# Learning a Helical Groove: A Binder for an HxlR-Family Regulator

The most distinctive residue on this face of the target is its only tryptophan. It sits on a long helix that also offers a phenylalanine, several leucines and a run of glutamates. The target is a transcriptional regulator of the HxlR family, from Bacillota, and the binder is a three-helix miniprotein of 87 residues.

Target sequence: MMPVDMTHTTLSRQLKTLEDEGLILRKEYAQIPPKVEYSLSPIGEEFEPVLKTLEVWGNKYITFMNQKEKPTNDL

Starting binder: SRAILIEIAAIFAGMRATYKAIRRAVSSDEPDPGELLALLRSMDRSFEAVDALFDRLEELGEMDDEEIRENRAEFEEAFRLWRRLRS

Computed backbone of the complex, before any changes:
């Protein structure tokens, strides 16, 4: 189990790297108390639909292979 | 060969779930850097594994099916995007 104090320092460095790479956005809220939020960048959000396409293909392919495994006629 | 294609399909299903977990981890009130890094590395390993599995299919001469070739092309585009996000 990681120490909380060591985790906080490591988290800041790693989040900065991800922000610099463009995967995440950092938003500071000038309010009381101060708040910082992270989210996926627009490019990061666009990546999920790409993965969905691959998942859909995989499910279709498994279904297709099961039909070939149990055919009533040769193809 | 069928086992290889089934393994590829299973990895694809896991990758989307892992990416959703990444989104949740990033958006958490108190993000856990260990969890986030592990999820990112899991994505890295998944892309590498699928790439290697397609290479094995090619070595076995089992890339003749048009649908499999199209899926490899789609995968390679996703891998290129992932590398861009990680660089």
């Amino acid at each position: 189990m990681m120490p909380v104090d060591m985790t906080h320092t490591t988290l800041s460095r790693q989040l900065k790297t991800l922000e610099d790479e463009g995967l995440i956005l950092r938003k500071e809220y000038a309010q009381i108390p101060p708040k910082v939020e992270y989210s996926l960048s627009p490019i990061g959000e666009e990546f999920e639909p790409v993965l969905k396409t691959l998942e859909v293909w995989g499910n279709k392919y498994i279904t297709f292979m099961n039909q070939k495994e149990k055919p009533t006629n040769d193809l | 060969s069928r086992a290889i294609l089934i393994e590829i399909a299973a990895i694809f299903a896991g990758m989307r779930a892992t990416y959703k977990a990444i989104r949740r981890a990033v958006s958490s009130d108190e993000p856990d850097p260990g969890e986030l890094l592990a999820l990112l590395r899991s994505m890295d390993r998944s892309f590498e594994a699928v790439d290697a599995l397609f290479d094995r299919l090619e070595e076995l001469g089992e890339m003749d099916d048009e649908e499999i070739r199209e899926n490899r092309a789609e995968f390679e585009e996703a891998f290129r995007l992932w590398r861009r996000l990680r660089s």

The tryptophan is Trp57. In the starting model, binder helix 1 ran along the target's long helix from Phe47 to Met65, helix 2 leaned on the leucines near Leu11 and Leu18, and helix 3 covered Phe47 and Trp57. Every structure here is a model, and every statement about binding is a computed forecast, not a measurement. All swaps are in the binder, and each variant was built on the running best and compared with it.

## 1. A13V with L81I

Ala13, on helix 1, packed on the target's Glu55. Leu81, on helix 3, packed on Phe47. The variant made both side chains branched, close to the chain. Predicted binding of the target after the two swaps remained comparable, and the starting design stayed the running best. Val13 now met Gly58 and Asn59, while Ile81 kept Phe47. These are small changes between greasy residues, which probably explains the modest effect.

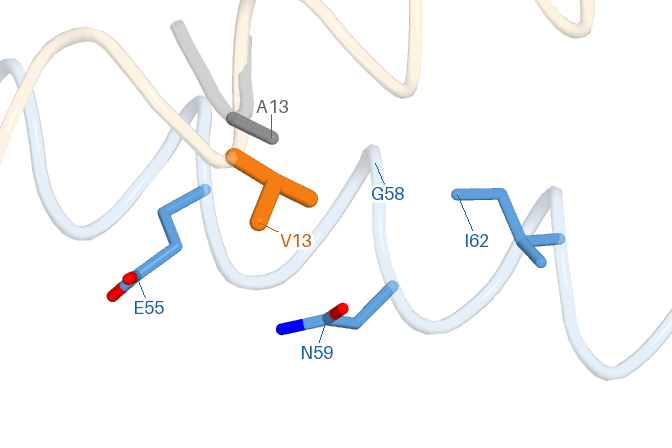
A13V in close-up, with the old side chain gray, the new one orange, and the target's Glu55, Gly58, Asn59 and Ile62 blue. Throughout, dashed lines are the polar contacts of just the one model drawn; the text follows the consensus of the predictions, so the two can differ.

## 2. Y19K with R84N and S87P

Tyr19, in the middle of helix 1, was a hub. It packed on the target's Leu40, Gly44, Phe47, Glu48 and Leu51, and its side chain hydrogen-bonded to the backbone of Gly44. Arg84 and Ser87 only grazed Glu21. For this binder, the three swaps together were predicted to hinder binding severely, and they were dropped. The model gave no trustworthy placement, so new contacts cannot be read. Lysine lacks tyrosine's aromatic surface, a likely factor, but the trio does not isolate it.

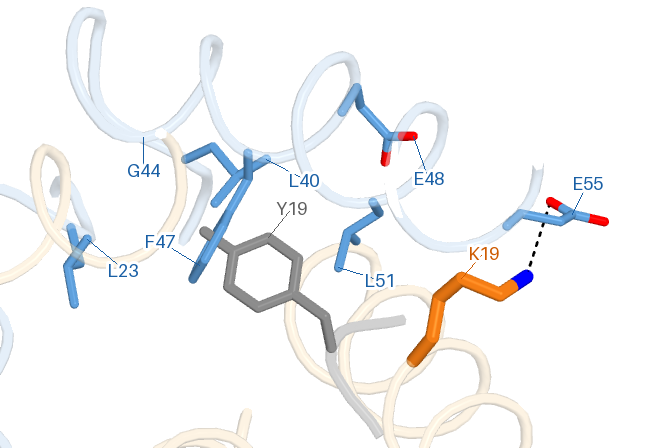
Y19K in close-up, with the target's Leu40, Gly44, Phe47, Glu48 and Leu51 among the residues drawn.

## 3. Y19Q

This variant changed Tyr19 alone, putting a neutral, polar glutamine where the ring had covered Phe47 and Leu51 and bonded to the backbone of Gly44. According to the prediction, Y19Q made the binder much worse at holding the target, so Tyr19 stayed. Again the pose was too uncertain to interpret. Glutamine can hydrogen-bond but has no ring, so the aromatic surface was probably what this spot missed.

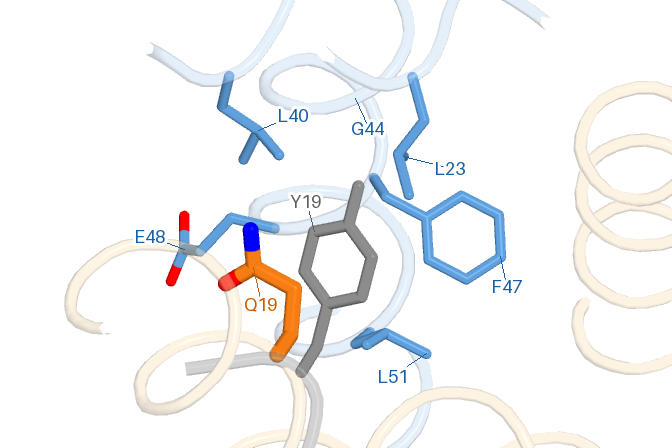
Y19Q in close-up, with the target's Leu23, Leu40, Gly44, Phe47, Glu48 and Leu51.

## 4. R23W

Arg23, one turn further along helix 1, packed on the target's Leu40 and formed salt bridges with Glu45 and Glu48. The swap brought in a large, uncharged aromatic. Predicted binding after R23W deteriorated sharply, and the arginine was kept. No reliable new contacts emerged from the model. Tryptophan cannot answer two acidic residues with a positive charge, which is the likeliest reason.

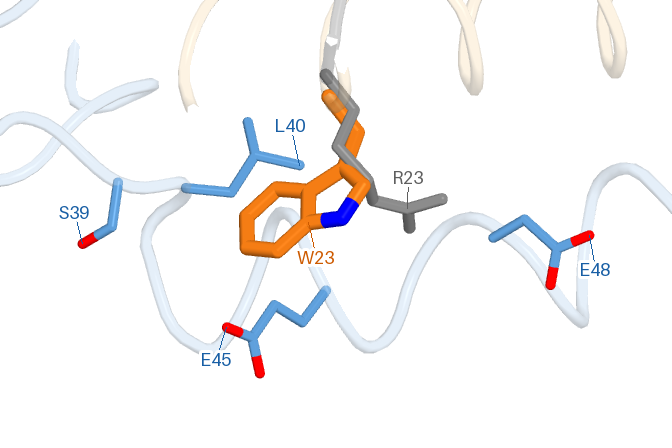
R23W in close-up, with the target's Ser39, Leu40, Glu45 and Glu48.

## 5. L36N

Leu36, on helix 2, packed on the target's Leu18, one greasy side chain against another. Asparagine is smaller and polar. For this binder, L36N was predicted to hinder binding severely, and the running best was unchanged. The complex was not placed with confidence, so only the loss can be discussed: a polar amide is presumably a poor partner for Leu18.

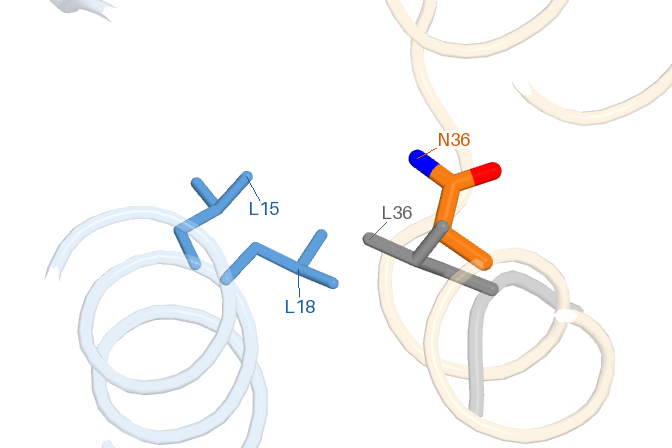
L36N in close-up, with the target's Leu15 and Leu18.

## 6. F12I

Phe12, on helix 1, packed on the target's Leu54. Isoleucine keeps the greasy character but loses the ring and some size. According to the prediction, F12I made the binder worse at holding the target, and Phe12 remained. The new pose was not firm enough to list contacts. Since isoleucine is still hydrophobic, the missing aromatic bulk is the plausible cause.

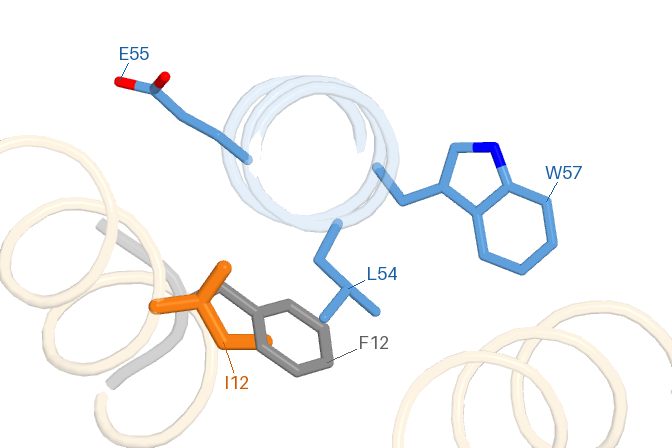
F12I in close-up, with the target's Leu54, Glu55 and Trp57.

## 7. I6M with G34A

Ile6, near the start of helix 1, and Gly34, on helix 2, had no steady contact with the target. The swaps gave the first a longer, flexible side chain and the second a methyl group. Predicted binding of the target after the pair improved, and both were carried forward. Met6 now packed on Ile62 and Met65, and Ala9 gained Trp57 and Tyr61. Ala34 still touched nothing. Met6's longer reach into a greasy patch is the likelier source of the gain, though the pair was never separated.

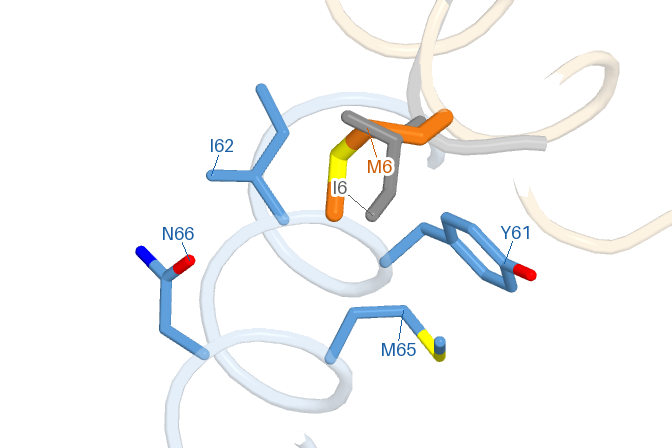
I6M in close-up, with the target's Tyr61, Ile62, Met65 and Asn66.

## 8. F47K

Phe47 of the binder, on helix 2, packed on the residue of the same name and number in the target. The swap put a charged lysine there. For this binder, F47K was predicted to hinder binding, and it was not kept. Lys47 held no steady contact. Elsewhere, Met43 lost Leu51 and Lys20 lost Glu48, while Glu67 gained Trp57 and Ala78 gained Val50. A charged chain is probably a poor substitute for a ring facing another ring.

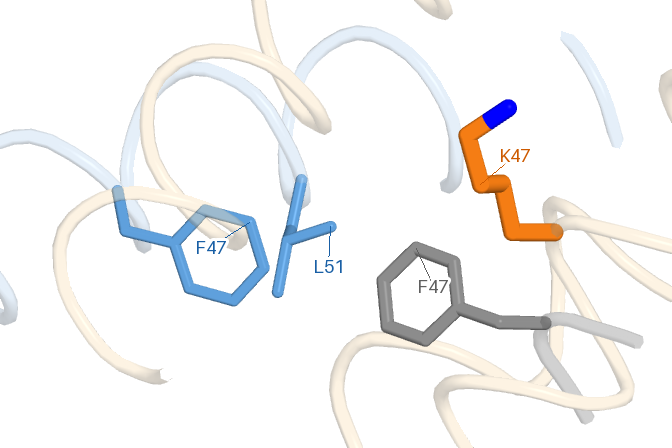
F47K in close-up, with the target's Phe47 and Leu51.

## 9. L5P with F12Q and P33G

Three contact residues changed at once. Leu5, on helix 1, packed on the target's Tyr61; Phe12 now reached both Leu54 and Trp57; Pro33, opening helix 2, packed on Thr7 and Leu11. According to the prediction, the trio made the binder far worse at holding the target, and none was kept. The binder shifted on the target. Gln12's side chain hydrogen-bonded to the backbone of Leu54 and Glu55 but lost Trp57, Gly33 only grazed Gln14 and Leu15, and Met6 lost its contacts. Lost greasy surface is a fair inference, but blame cannot be divided among the three.

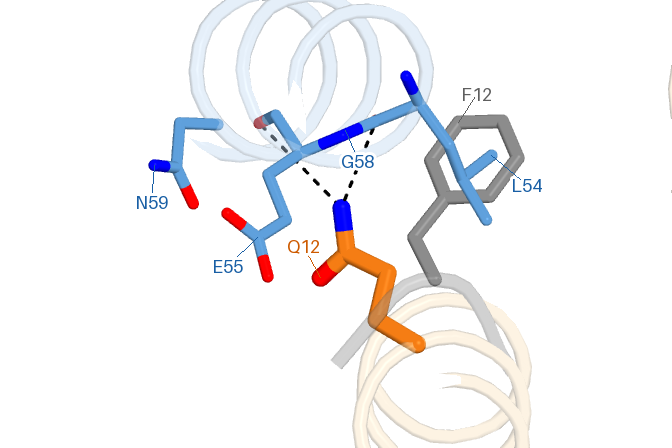
F12Q in close-up, the old binder laid onto the new pose, with the target's Leu54, Glu55, Gly58 and Asn59.

## 10. L5P with A13I and L81M

Leu5 again packed on Tyr61, Ala13 only brushed Glu55, Asn59 and Ile62, and Leu81 packed on Phe47. Predicted binding after these three swaps remained comparable, so the running best stood. Pro5 kept Tyr61, Ile13 settled on Glu55 and Asn59, and Met81 added Val50 to Phe47, while Arg16 lost its packing on Glu48. Gains and losses may have offset each other, but the contacts cannot settle it.

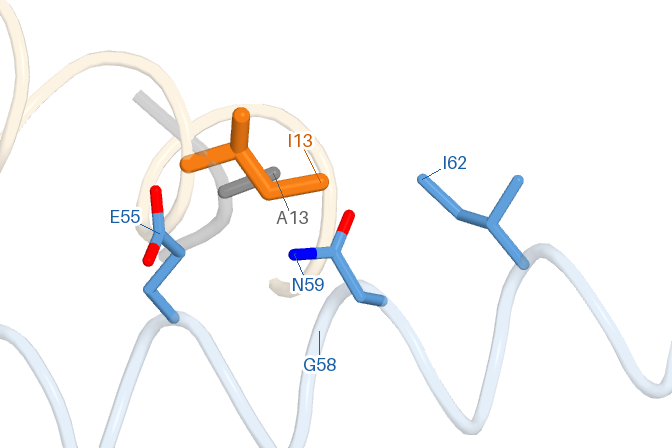
A13I in close-up, with the target's Glu55, Gly58, Asn59 and Ile62.

## 11. M6E with A9E

Both positions lie on helix 1. Met6 packed on the target's Ile62 and Met65, and Ala9 on Trp57, Gly58, Tyr61 and Ile62. The variant placed a negative charge at each. For this binder, the pair was predicted to hinder binding severely, and both residues were retained. The model offered no dependable pose. Two acids facing a largely greasy patch are a likely cause, with their shares unknown.

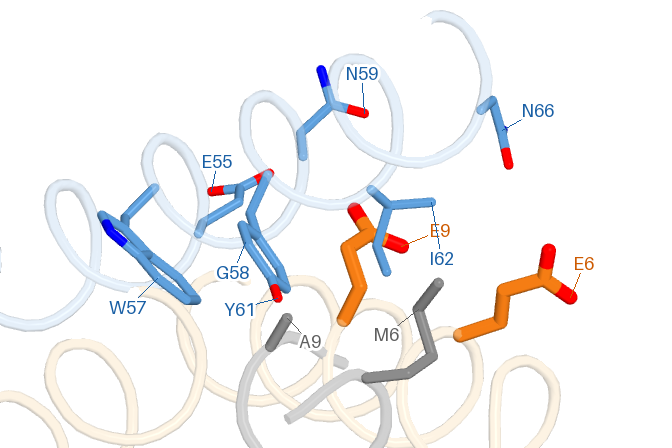
A9E and M6E in close-up, with the target's Trp57, Gly58, Tyr61 and Ile62 among the residues drawn.

## 12. M6E with K20R and P33N

Met6 packed on Ile62 and Met65, Lys20 on Glu48, and Pro33 on Thr7 and Leu11. According to the prediction, the three swaps made the binder worse at holding the target, and they were set aside. Glu6 kept only Ile62, and Asn33 only Leu11. Arg20 gained a salt bridge with Glu48, and Arg2 one with Glu69, yet Ala9 and Phe12 both lost Trp57. The new charge pairs apparently did not repay the lost greasy contact.

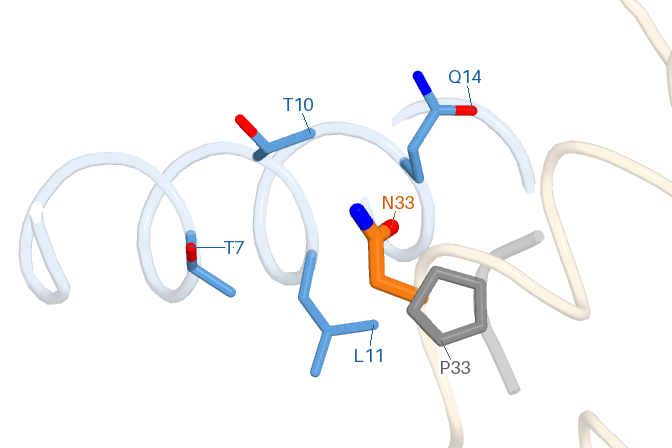
P33N in close-up, with the target's Thr7, Thr10, Leu11 and Gln14.

## 13. K20R with L37E and F79R

Lys20, on helix 1, packed on the target's Glu48. Leu37, on helix 2, packed on Gln14, and Phe79, on helix 3, had no steady contact. Predicted binding after the trio improved, and all three were carried forward. Arg20 added a salt bridge with Glu48, Glu37 barely met Gln14, and Arg79 stayed clear of the target. Pro33's backbone also gained a hydrogen bond to Gln14. The Arg20 charge pair is a reasonable contributor, but no variant separated it from its companions.

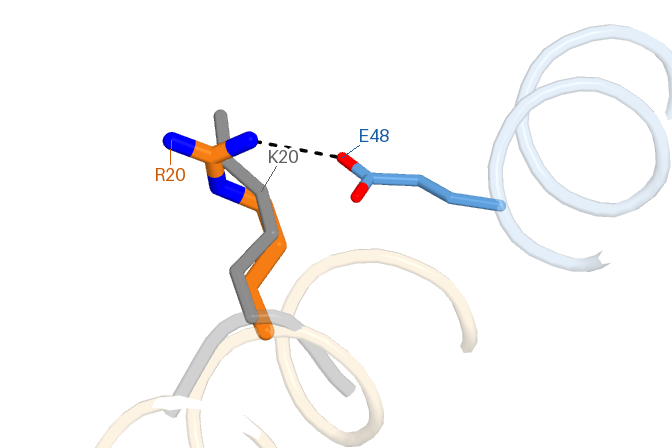
K20R in close-up, with the target's Glu48.

## 14. F12Q

Here Phe12 changed alone, from its place on Leu54 and Trp57. For this binder, F12Q was predicted to hinder binding, so the phenylalanine stayed. Gln12 kept Leu54 but lost Trp57. Nearby, Met15 lost Leu51 and Arg20 lost its packing on Glu48, though Ala13 gained Gly58. Glutamine has no ring to set against tryptophan, which likely accounts for part of the loss.

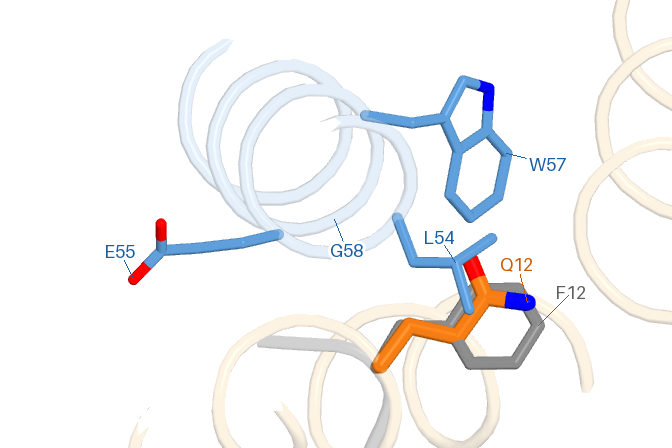
F12Q in close-up, with the target's Leu54, Glu55, Trp57 and Gly58.

## 15. L40R

The binder's Leu40, on helix 2, packed on the target's Leu18. The swap introduced a long, positive side chain. According to the prediction, L40R made the binder worse at holding the target, and it was not adopted. Arg40 found no steady partner, and Tyr19 lost its hydrogen bond to the backbone of Gly44. A charge probably suits a leucine neighbor poorly.

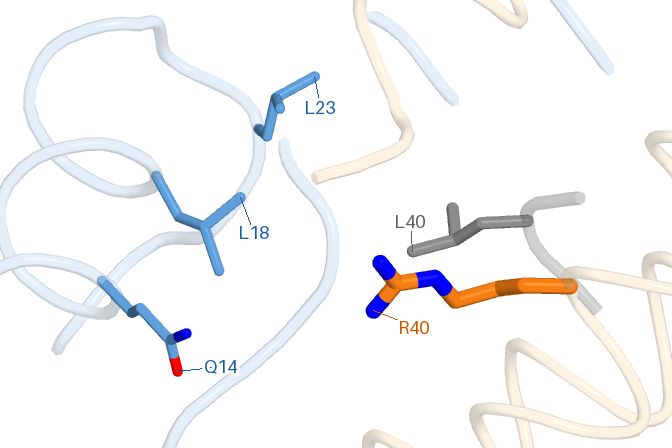
L40R in close-up, with the target's Gln14, Leu18 and Leu23.

## 16. L81M

Leu81, on helix 3, packed on the target's Phe47 and Val50. This variant changed it alone, to a more flexible greasy residue. Predicted binding of the target after L81M improved, and Met81 joined the running best. It packed on the same two residues, so the contacts do not explain the gain.

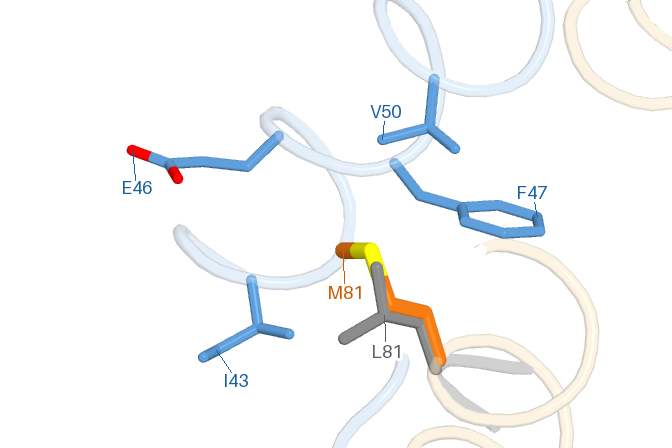
L81M in close-up, with the target's Ile43, Glu46, Phe47 and Val50.

## 17. R16Y with E67S

Arg16, on helix 1, packed on Glu48, Leu51, Lys52 and Glu55, with salt bridges to both glutamates. Glu67, on helix 3, packed on and hydrogen-bonded to Trp57. For this binder, the pair was predicted to hinder binding severely, and both originals were kept. Tyr16 packed on the same four residues and hydrogen-bonded to Glu48, but its salt bridges were gone, and Ser67 barely met Trp57. Lost charge pairing is a likely factor, alongside the weakened hold on Trp57.

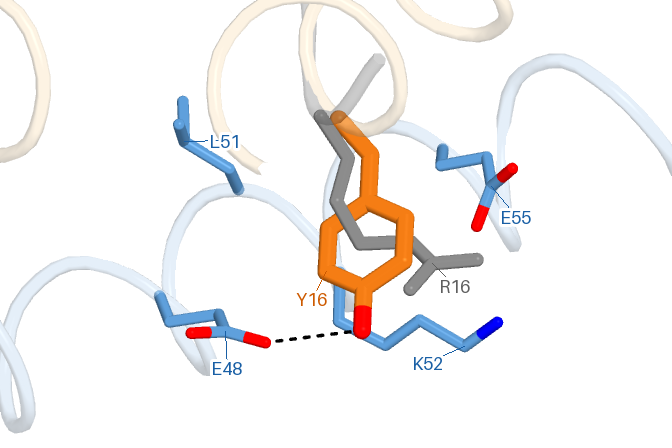
R16Y in close-up, with the target's Glu48, Leu51, Lys52 and Glu55.

## 18. R16Y with L5P

The same arginine swap now came with proline in place of Leu5, which packed on Tyr61. According to the prediction, the pair made the binder worse at holding the target, and neither was kept. Pro5 retained Tyr61, and Tyr16 again packed on its four neighbors and bonded to Glu48 without the salt bridges. That fits a need for positive charge at position 16, although Leu5 changed too.

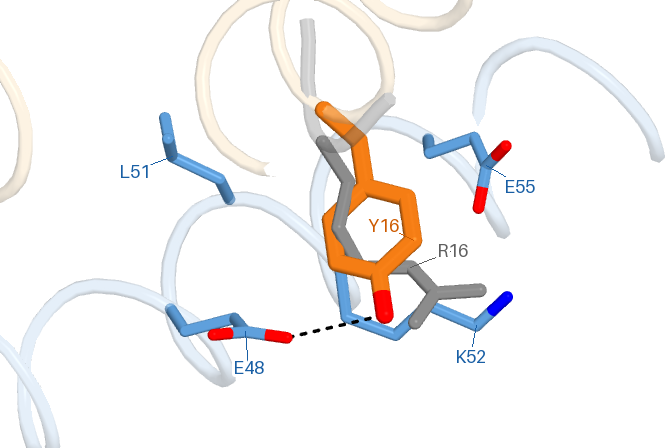
R16Y in close-up beside L5P, with the target's Glu48, Leu51, Lys52 and Glu55.

## The final design

The overall best was the variant carrying I6M, G34A, K20R, L37E, F79R and L81M. It was predicted to bind far better than the start, through an interface modeled with confidence.

Final binder: SRAILMEIAAIFAGMRATYRAIRRAVSSDEPDPAELEALLRSMDRSFEAVDALFDRLEELGEMDDEEIRENRAEFEEARRMWRRLRS

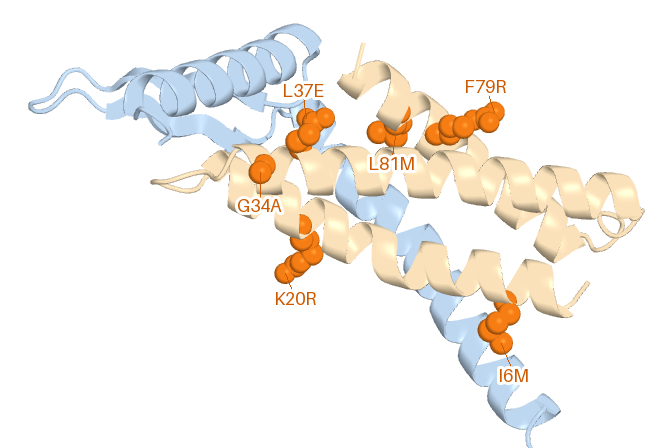
The whole final complex, target pale blue and binder pale orange, with the side chains that differ from the start as orange spheres.

## What this target wants from a binder

The predictions favor a greasy, partly aromatic helix 1 against the target's long helix. Tyr19 carries the center: neither lysine nor glutamine replaced it. Phe12 needs its ring beside Leu54 and Trp57, since both isoleucine and glutamine fell short. At position 6, methionine is favored over glutamate, though neither was tested alone.

Around that core, the target's glutamates call for positive charge. Arg23 is the clearest case, and Arg16 probably another. Arg20 pairs with Glu48 and came in with an improved group, but it also appeared in a weaker one, so its own value is unsettled.

On helix 2, the predictions favor hydrophobic side chains: leucine at 36 and 40 near Leu18, and phenylalanine at 47 against the target's Phe47. On helix 3, methionine at 81 is favored over leucine, for reasons the contacts do not show. Position 13 seems tolerant, as valine and isoleucine, each tested in company, changed little.

What to avoid, then, is polar or charged side chains against the leucines and Phe47, acids near Ile62 and Met65, and the loss of arginines facing Glu45, Glu48 and Glu55.